The surface this binder covers has two parts: an exposed strand, whose backbone can pair with another strand, and neighbouring helices that mix nonpolar side chains with acidic ones. It belongs to a DUF4261 domain-containing protein from Bradyrhizobium.

The target sequence, possibly one domain of that protein: MSGQSFAPFPDYPFTLWVDILPFRSEAKIGAVTMGLSAFAGREIEFETGKLPPSVMIDKVTGLAAYLVEHGAVVKDGDTFGGDEHERFTARYRASERFAGLPVLFCADAAS

Our starting minibinder, 66 residues long: MRRIEIPKKAKTKDGSEYELIDVAVTKDGEPVAEIEPIDGNIVIEFPDDPDFENYRITLIYRRRKR

Co-folded model of the target and the binder:
Amino acid sequence: MSGQSFAPFPDYPFTLWVDILPFRSEAKIGAVTMGLSAFAGREIEFETGKLPPSVMIDKVTGLAAYLVEHGAVVKDGDTFGGDEHERFTARYRASERFAGLPVLFCADAAS
Amino acid sequence: MRRIEIPKKAKTKDGSEYELIDVAVTKDGEPVAEIEPIDGNIVIEFPDDPDFENYRITLIYRRRKR
């Protein structure tokens, strides 16, 4: 395991880390997790064309924590979200952006 | 600015239990302020910053002993 020992937390042996890494992609924004698969079998890759960054991060962080707590409870083809304005689709996918990484690919749902 | 609450309890696929012990937020690799735990959850704030892609959020879980 290389590269992850550079974090500012040297006193955390025997831990599992879930990173949430925002990105920008042309007309969309998103985030990807790294480390979530230890809890839920896949990383989250979330993309949105309509949410602002803070809302997008809230959704990704909340979903990550939910899957850490409950495991892989969001399945290929599910829709999820809080209300009719913030609904998302989920698909199992090998990520094009992240070199084939197995992800739960989440995107805005048609309303 | 948005407040994000992160629950402490966790379980892996094999049923092992983990507890959230810290959350780190960095911008361009430098730590930014974070909010200490409240009632067993950790709360952070995240801005609508045009440089949002330079942030990194790290959730740190430790195995609970039995």

The binder lays its last strand alongside target residues Leu16 to Ile20, while its first strand crosses the helix bearing the target's Asp58. Each round edits the working design, meaning the best one so far. All structures and changes in binding here come from a computational model's assessment of each interface, and none is measured.

## Round 1

We begin with Ala24Arg and Ile60Val, and predicted affinity is about the same. The new arginine reaches target Trp17, where alanine had no steady contact. The shorter valine keeps Trp17 but loses target Tyr12 and Thr15. Gain and loss may cancel, and we keep the starting design.

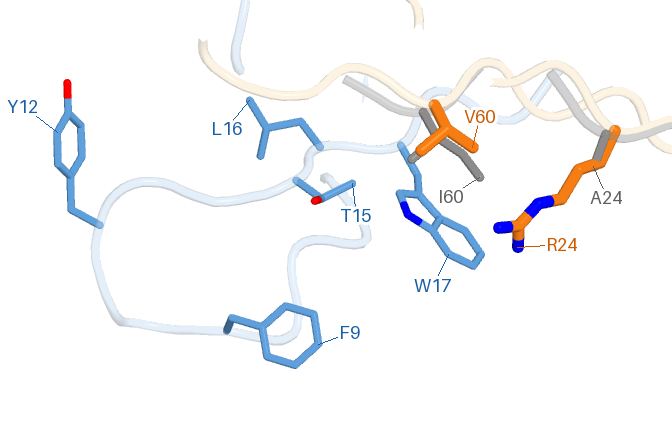
Ile60Val and Ala24Arg near target Tyr12, Thr15 and Trp17, with old side chains gray, new ones orange and target residues blue. Dashes in these pictures mark polar contacts in a single prediction; the text goes by what most predictions agree on, which may be fewer bonds.

## Round 2

Glu53Asp together with Ile60Val leaves predicted binding essentially unchanged. Aspartate, though shorter, preserves the salt bridge to target Arg24, and valine still rests against target Trp17. Both conservative edits seem tolerated, but neither is carried forward.

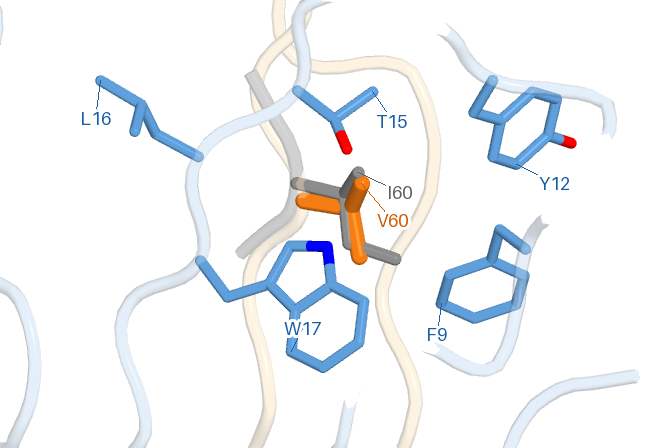
Ile60Val beside target Phe9, Thr15 and Trp17.

## Round 3

Next come Phe52Leu and Tyr55Phe, and predicted affinity is much higher. In the binder's loop, Leu52 gives up target Phe23 and Arg24, keeps Pro22, Ile29 and Pro53, and adds the target's Ile57. On the last strand, Tyr55 only grazed target Pro22, whereas Phe55 settles against both that proline and target Ile57.

This nonpolar patch plausibly prefers a compact leucine and a ring without a hydroxyl, though we cannot divide the credit. Both edits enter the working design.

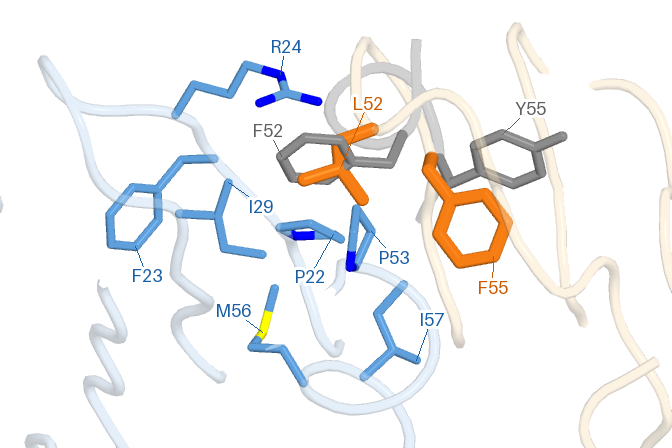
Phe52Leu and Tyr55Phe among target Pro22, Ile29, Pro53 and Ile57.

## Round 4

Asp14Pro with Leu52Phe gives a much poorer predicted binder. Phe52 returns to target Phe23 and Arg24 and loses target Ile57. The pose shifts, and binder Arg2 loses its salt bridge to target Asp58. The bulkier ring may be responsible, but proline could also distort its loop, even though position 14 has no steady target contact before or after.

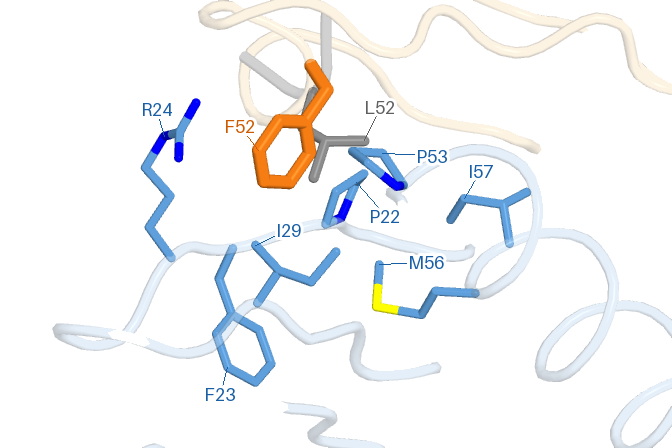
Leu52Phe with target Pro22, Phe23, Arg24 and Ile57.

## Round 5

Pro7Arg and Tyr61Asn are predicted to diminish binding greatly. Arg7 turns a simple contact with target Glu69 into a salt bridge. Asn61 keeps the backbone pairing with target Leu16 and still meets Phe39, but no longer reaches Val68. Losing the aromatic ring over these nonpolar residues may cost more than the charge pair returns.

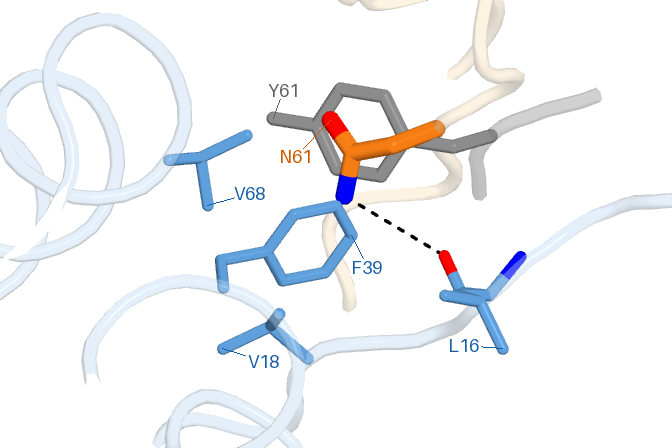
Tyr61Asn near target Leu16, Val18, Phe39 and Val68.

## Round 6

With Lys13Val and Ile57Phe, predicted affinity is lower. Val13 retains the backbone hydrogen bond to target Ala38 and trades Gly41 for Phe39 and Ala40. The binder's Phe57 stays paired with the backbone of target Ile20, but its side chain moves from that residue to the target's Ile57. Binder Phe46 loses its own contact there, so the new ring may be crowding it.

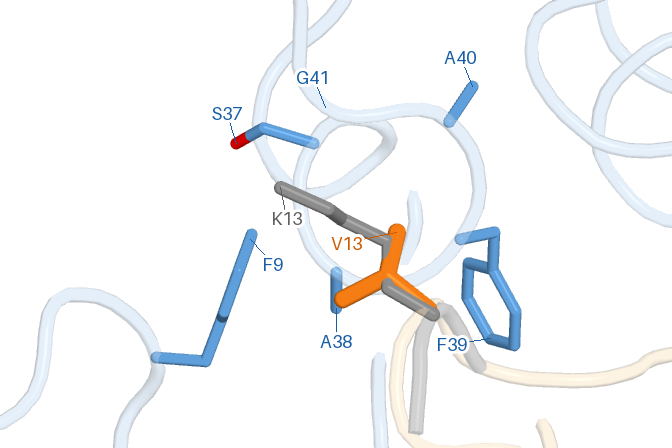
Lys13Val alongside target Ala38, Phe39, Ala40 and Gly41.

## Round 7

Now take Phe55Tyr and Arg63Lys, which make a far poorer predicted binder. With its hydroxyl restored, residue 55 loses target Ile57 and only brushes Pro22. Lys63 loses the backbone hydrogen bond and close contact that arginine had with target Phe14. Both ends of the binder's last strand loosen, and either could explain the drop.

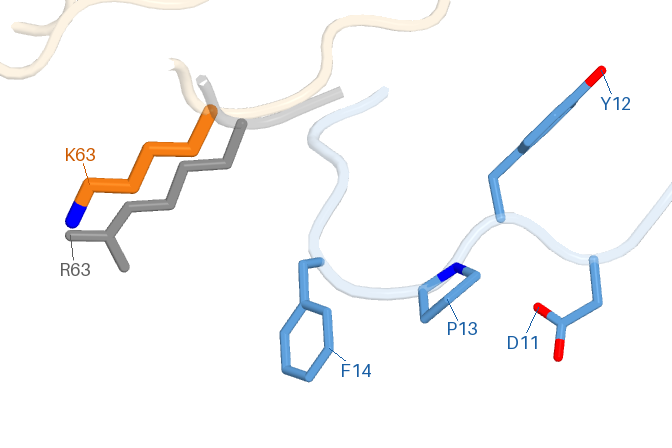
Arg63Lys next to target Tyr12, Pro13 and Phe14.

## Round 8

The pair Asp14Gln and Pro50Ala is predicted to diminish binding. Gln14 gains just a glancing contact with target Ala38. Pro50 sat against target Pro53 and Ser54, and alanine retains only a trace of the former contact. Proline's ring probably supplies both a fitting surface and a stiffer loop.

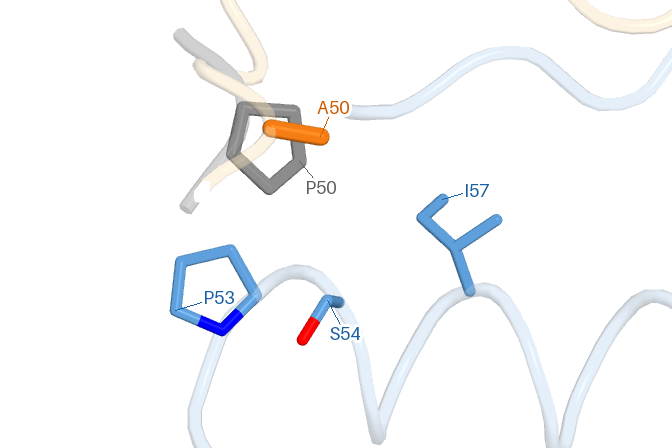
Pro50Ala facing target Pro53, Ser54 and Ile57.

## Round 9

When Arg2Lys accompanies Leu52Phe, predicted affinity is much lower. Lysine still touches target Asp58, but without arginine's salt bridge. Phe52 again loses target Ile57, and binder Pro50 comes away from target Pro53 and Ser54. Restoring this phenylalanine has now gone badly twice, which suggests leucine fits better, although each case includes a second edit.

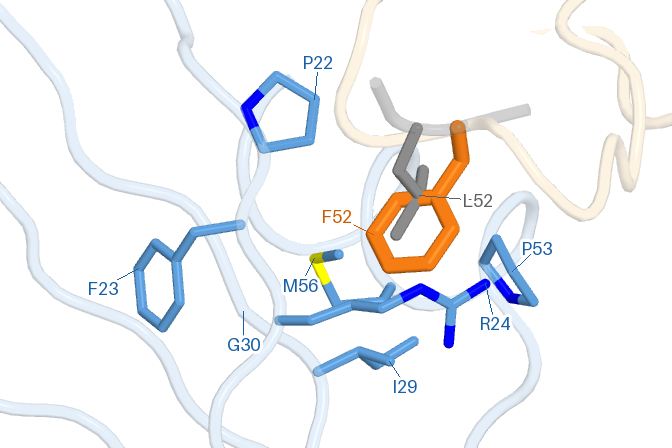
Leu52Phe amid target Pro22, Phe23, Arg24, Ile29 and Pro53.

## Round 10

Arg2Asn and Ile4His yield a poorer predicted binder. Asn2 hydrogen-bonds to target Ser54, and His4 to target Asp58. In exchange, the first strand gives up its salt bridge to Asp58 and its contacts from these positions to target Val55 and Thr61. The new hydrogen bonds, which must compete with water, apparently fail to make up the difference.

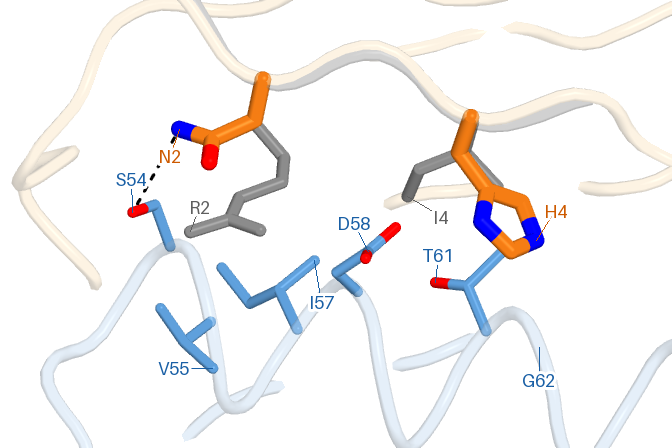
Arg2Asn and Ile4His over target Ser54, Val55, Asp58 and Thr61.

## Round 11

For Leu52Tyr with Arg56Glu, predicted affinity is far lower. Tyr52 touches a broader area and hydrogen-bonds to the backbone of target Phe23, yet loses target Ile57, while binder Pro50 loses its hold on the helix. Glu56 still meets target Leu21 but puts a negative charge near target Asp19. An oversized ring and charge repulsion are both plausible causes.

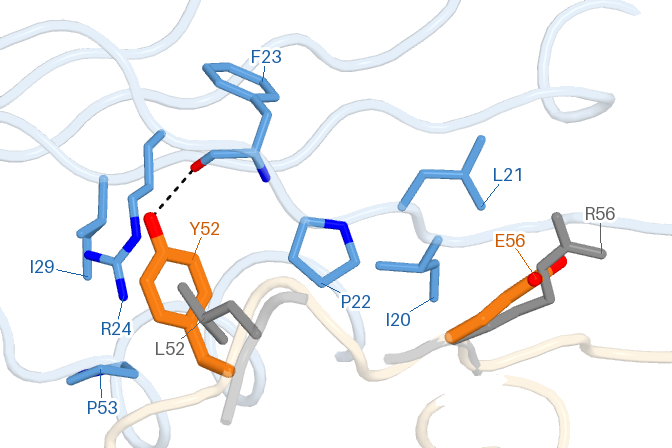
Leu52Tyr and Arg56Glu with target Leu21, Pro22, Phe23 and Arg24.

## Round 12

Lys9Arg plus Lys11Ala is predicted to diminish binding. Position 9 only skims target Glu69 with either side chain. Lys11 made a backbone hydrogen bond to target Val68, which Ala11 lacks, and neighbouring binder Thr12 and Lys13 lose contacts too. Since alanine has the same backbone groups, the likely explanation is a change in how this segment sits.

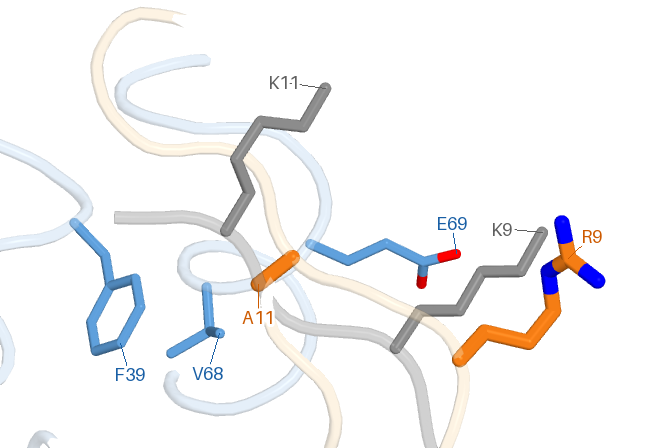
Lys9Arg and Lys11Ala near target Phe39, Val68 and Glu69.

## Round 13

Leu52Lys and Phe55Gly produce a much poorer predicted binder. Leucine and phenylalanine both covered target Pro22 and Ile57. Now lysine finds no steady partner, and glycine, with no side chain, scarcely reaches target Ile20 and Pro22. Uncovering this nonpolar patch probably accounts for the loss.

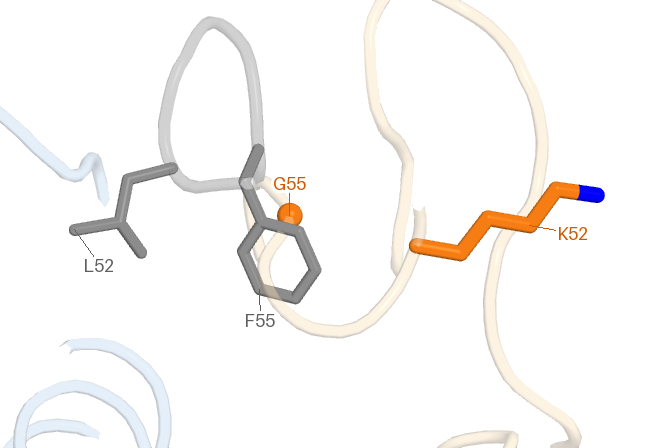
Leu52Lys and Phe55Gly, with the old binder laid onto the new pose and no target residue near enough to draw.

## Round 14

With Lys13Leu and Arg56Tyr, predicted affinity holds roughly level. Leu13 keeps the backbone bond to target Ala38 and meets Phe39 and Ala40, while Tyr56 leans on target Leu21 as arginine did. Both positions seem to allow some variety. Valine at 13 made the same contacts in round 6, hinting that Ile57Phe was the costly edit there. The working design stays as it is.

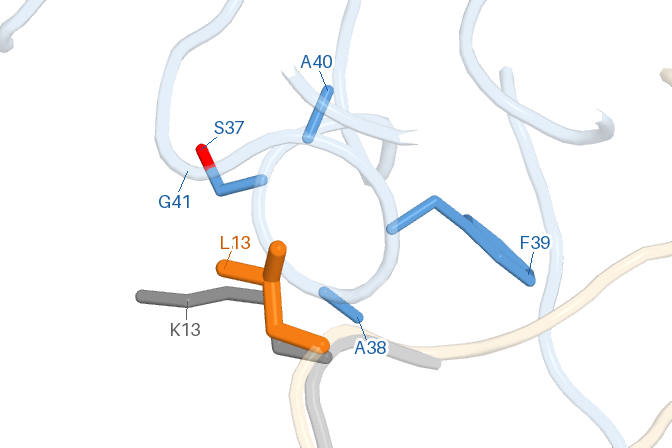
Lys13Leu beside target Ala38, Phe39, Ala40 and Gly41.

## Round 15

Arg2Ile and Ile4Arg are predicted to boost binding. The salt bridge to target Asp58 passes from binder position 2 to position 4, where arginine also lies against target Gly62. Ile2 covers target Ser54, Val55 and Asp58, and binder Phe46 trades target Ser54 for Asp58 and Thr61.

Unlike round 10, this swap keeps both a charge pair and a nonpolar side chain, apparently in an order that suits the helix better. Both edits join the working design.

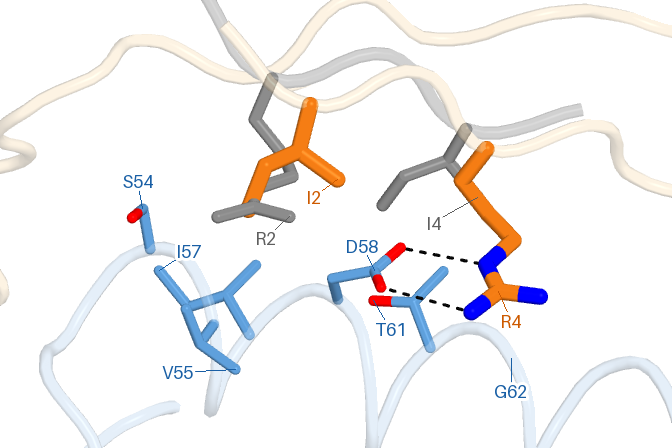
Arg2Ile and Ile4Arg along target Ser54, Val55, Asp58 and Gly62.

## Round 16

After Ile57Arg and Tyr61Phe, predicted affinity is much lower. The binder's Arg57 keeps isoleucine's contacts and adds a hydrogen bond to target Thr61. The binder's Phe61 keeps tyrosine's and adds target Val18. These local contacts do not explain the result. One possibility is the cost of burying a charge beside target Ile20 and Ile57, though the missing hydroxyl may also matter.

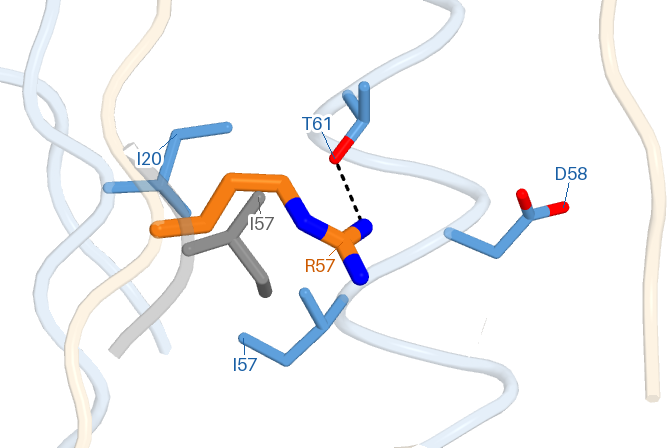
The binder's Ile57Arg among target Ile20, Ile57, Asp58 and Thr61.

## Round 17

Pro7Met and Pro50Asn are predicted to diminish binding sharply. Methionine touches target Glu69 just as proline did. Asn50, however, leaves target Pro53, Ser54 and Ile57 and makes a backbone hydrogen bond to target Arg24. Together with round 8, this suggests that Pro50 helps seat its loop against the helix.

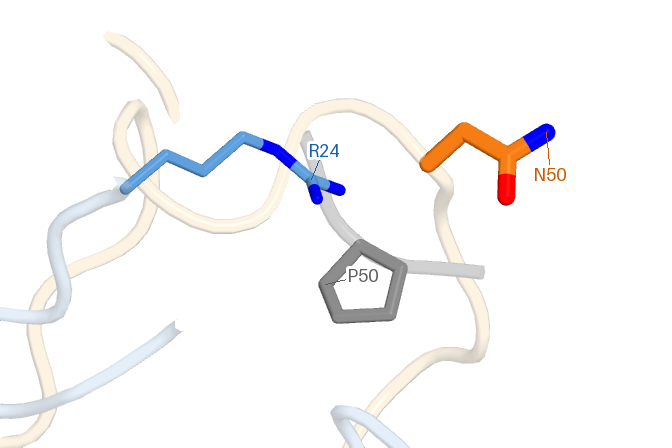
Pro50Asn and target Arg24, with the old binder laid onto the new pose.

## Round 18

Leu52Lys with Arg63Lys makes a far poorer predicted binder. Lys52 abandons leucine's nonpolar patch and merely grazes target Arg24, even with binder Phe55 present. Lys63 loses target Tyr12 and the backbone bond to target Phe14. Each edit echoes an earlier loss of contacts, so both may contribute.

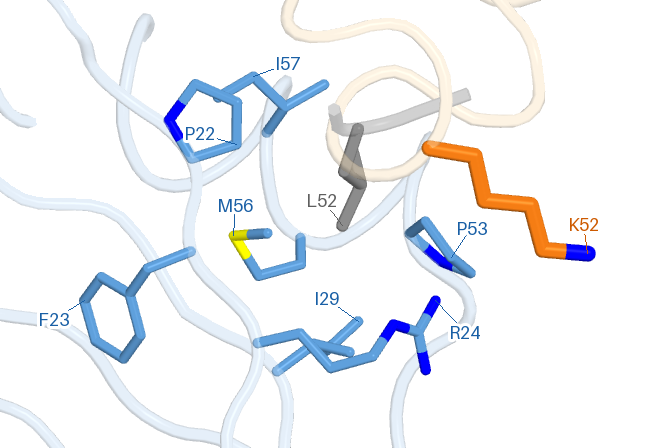
Leu52Lys near target Pro22, Arg24, Ile29, Pro53 and Ile57.

## The design and its lessons

The best design overall carries Phe52Leu and Tyr55Phe from round 3, with Arg2Ile and Ile4Arg from round 15. Its predicted affinity is much higher than that of the start, and its modelled interface is a confident one.

Here is its sequence: MIRREIPKKAKTKDGSEYELIDVAVTKDGEPVAEIEPIDGNIVIEFPDDPDLENFRITLIYRRRKR

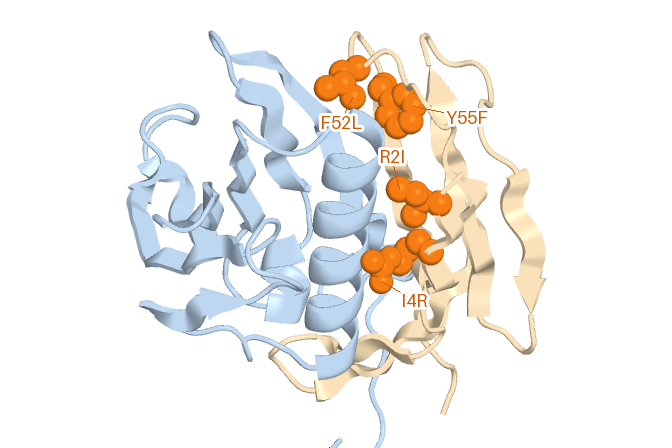
The whole final complex, with the target pale blue, the binder pale orange and side chains that differ from the start as orange spheres.

So what does this target want? Our edits came in pairs, so preferences at single positions remain inferences. The predictions favor a binder strand that pairs through positions 57, 59, 61 and 63 with the backbone of target Ile20, Val18, Leu16 and Phe14. Along it they favor isoleucine at 57, tyrosine at 61 and arginine at 63.

Over the patch around target Pro22, Ile29, Pro53 and Ile57, they favor closely fitting nonpolar side chains: the binder's Pro50, Leu52 and Phe55. Across the helix, they favor isoleucine at binder position 2 and an arginine at 4 that pairs with target Asp58. Binder positions 13, 24, 53 and 60 appear more forgiving.

The predictions argue against an aromatic ring or lysine at binder position 52, tyrosine or glycine at 55, extra bulk or charge at 57, and an acid at 56 facing target Asp19. Added hydrogen bonds and salt bridges repeatedly fail to rescue predicted affinity when the nonpolar fit is given up.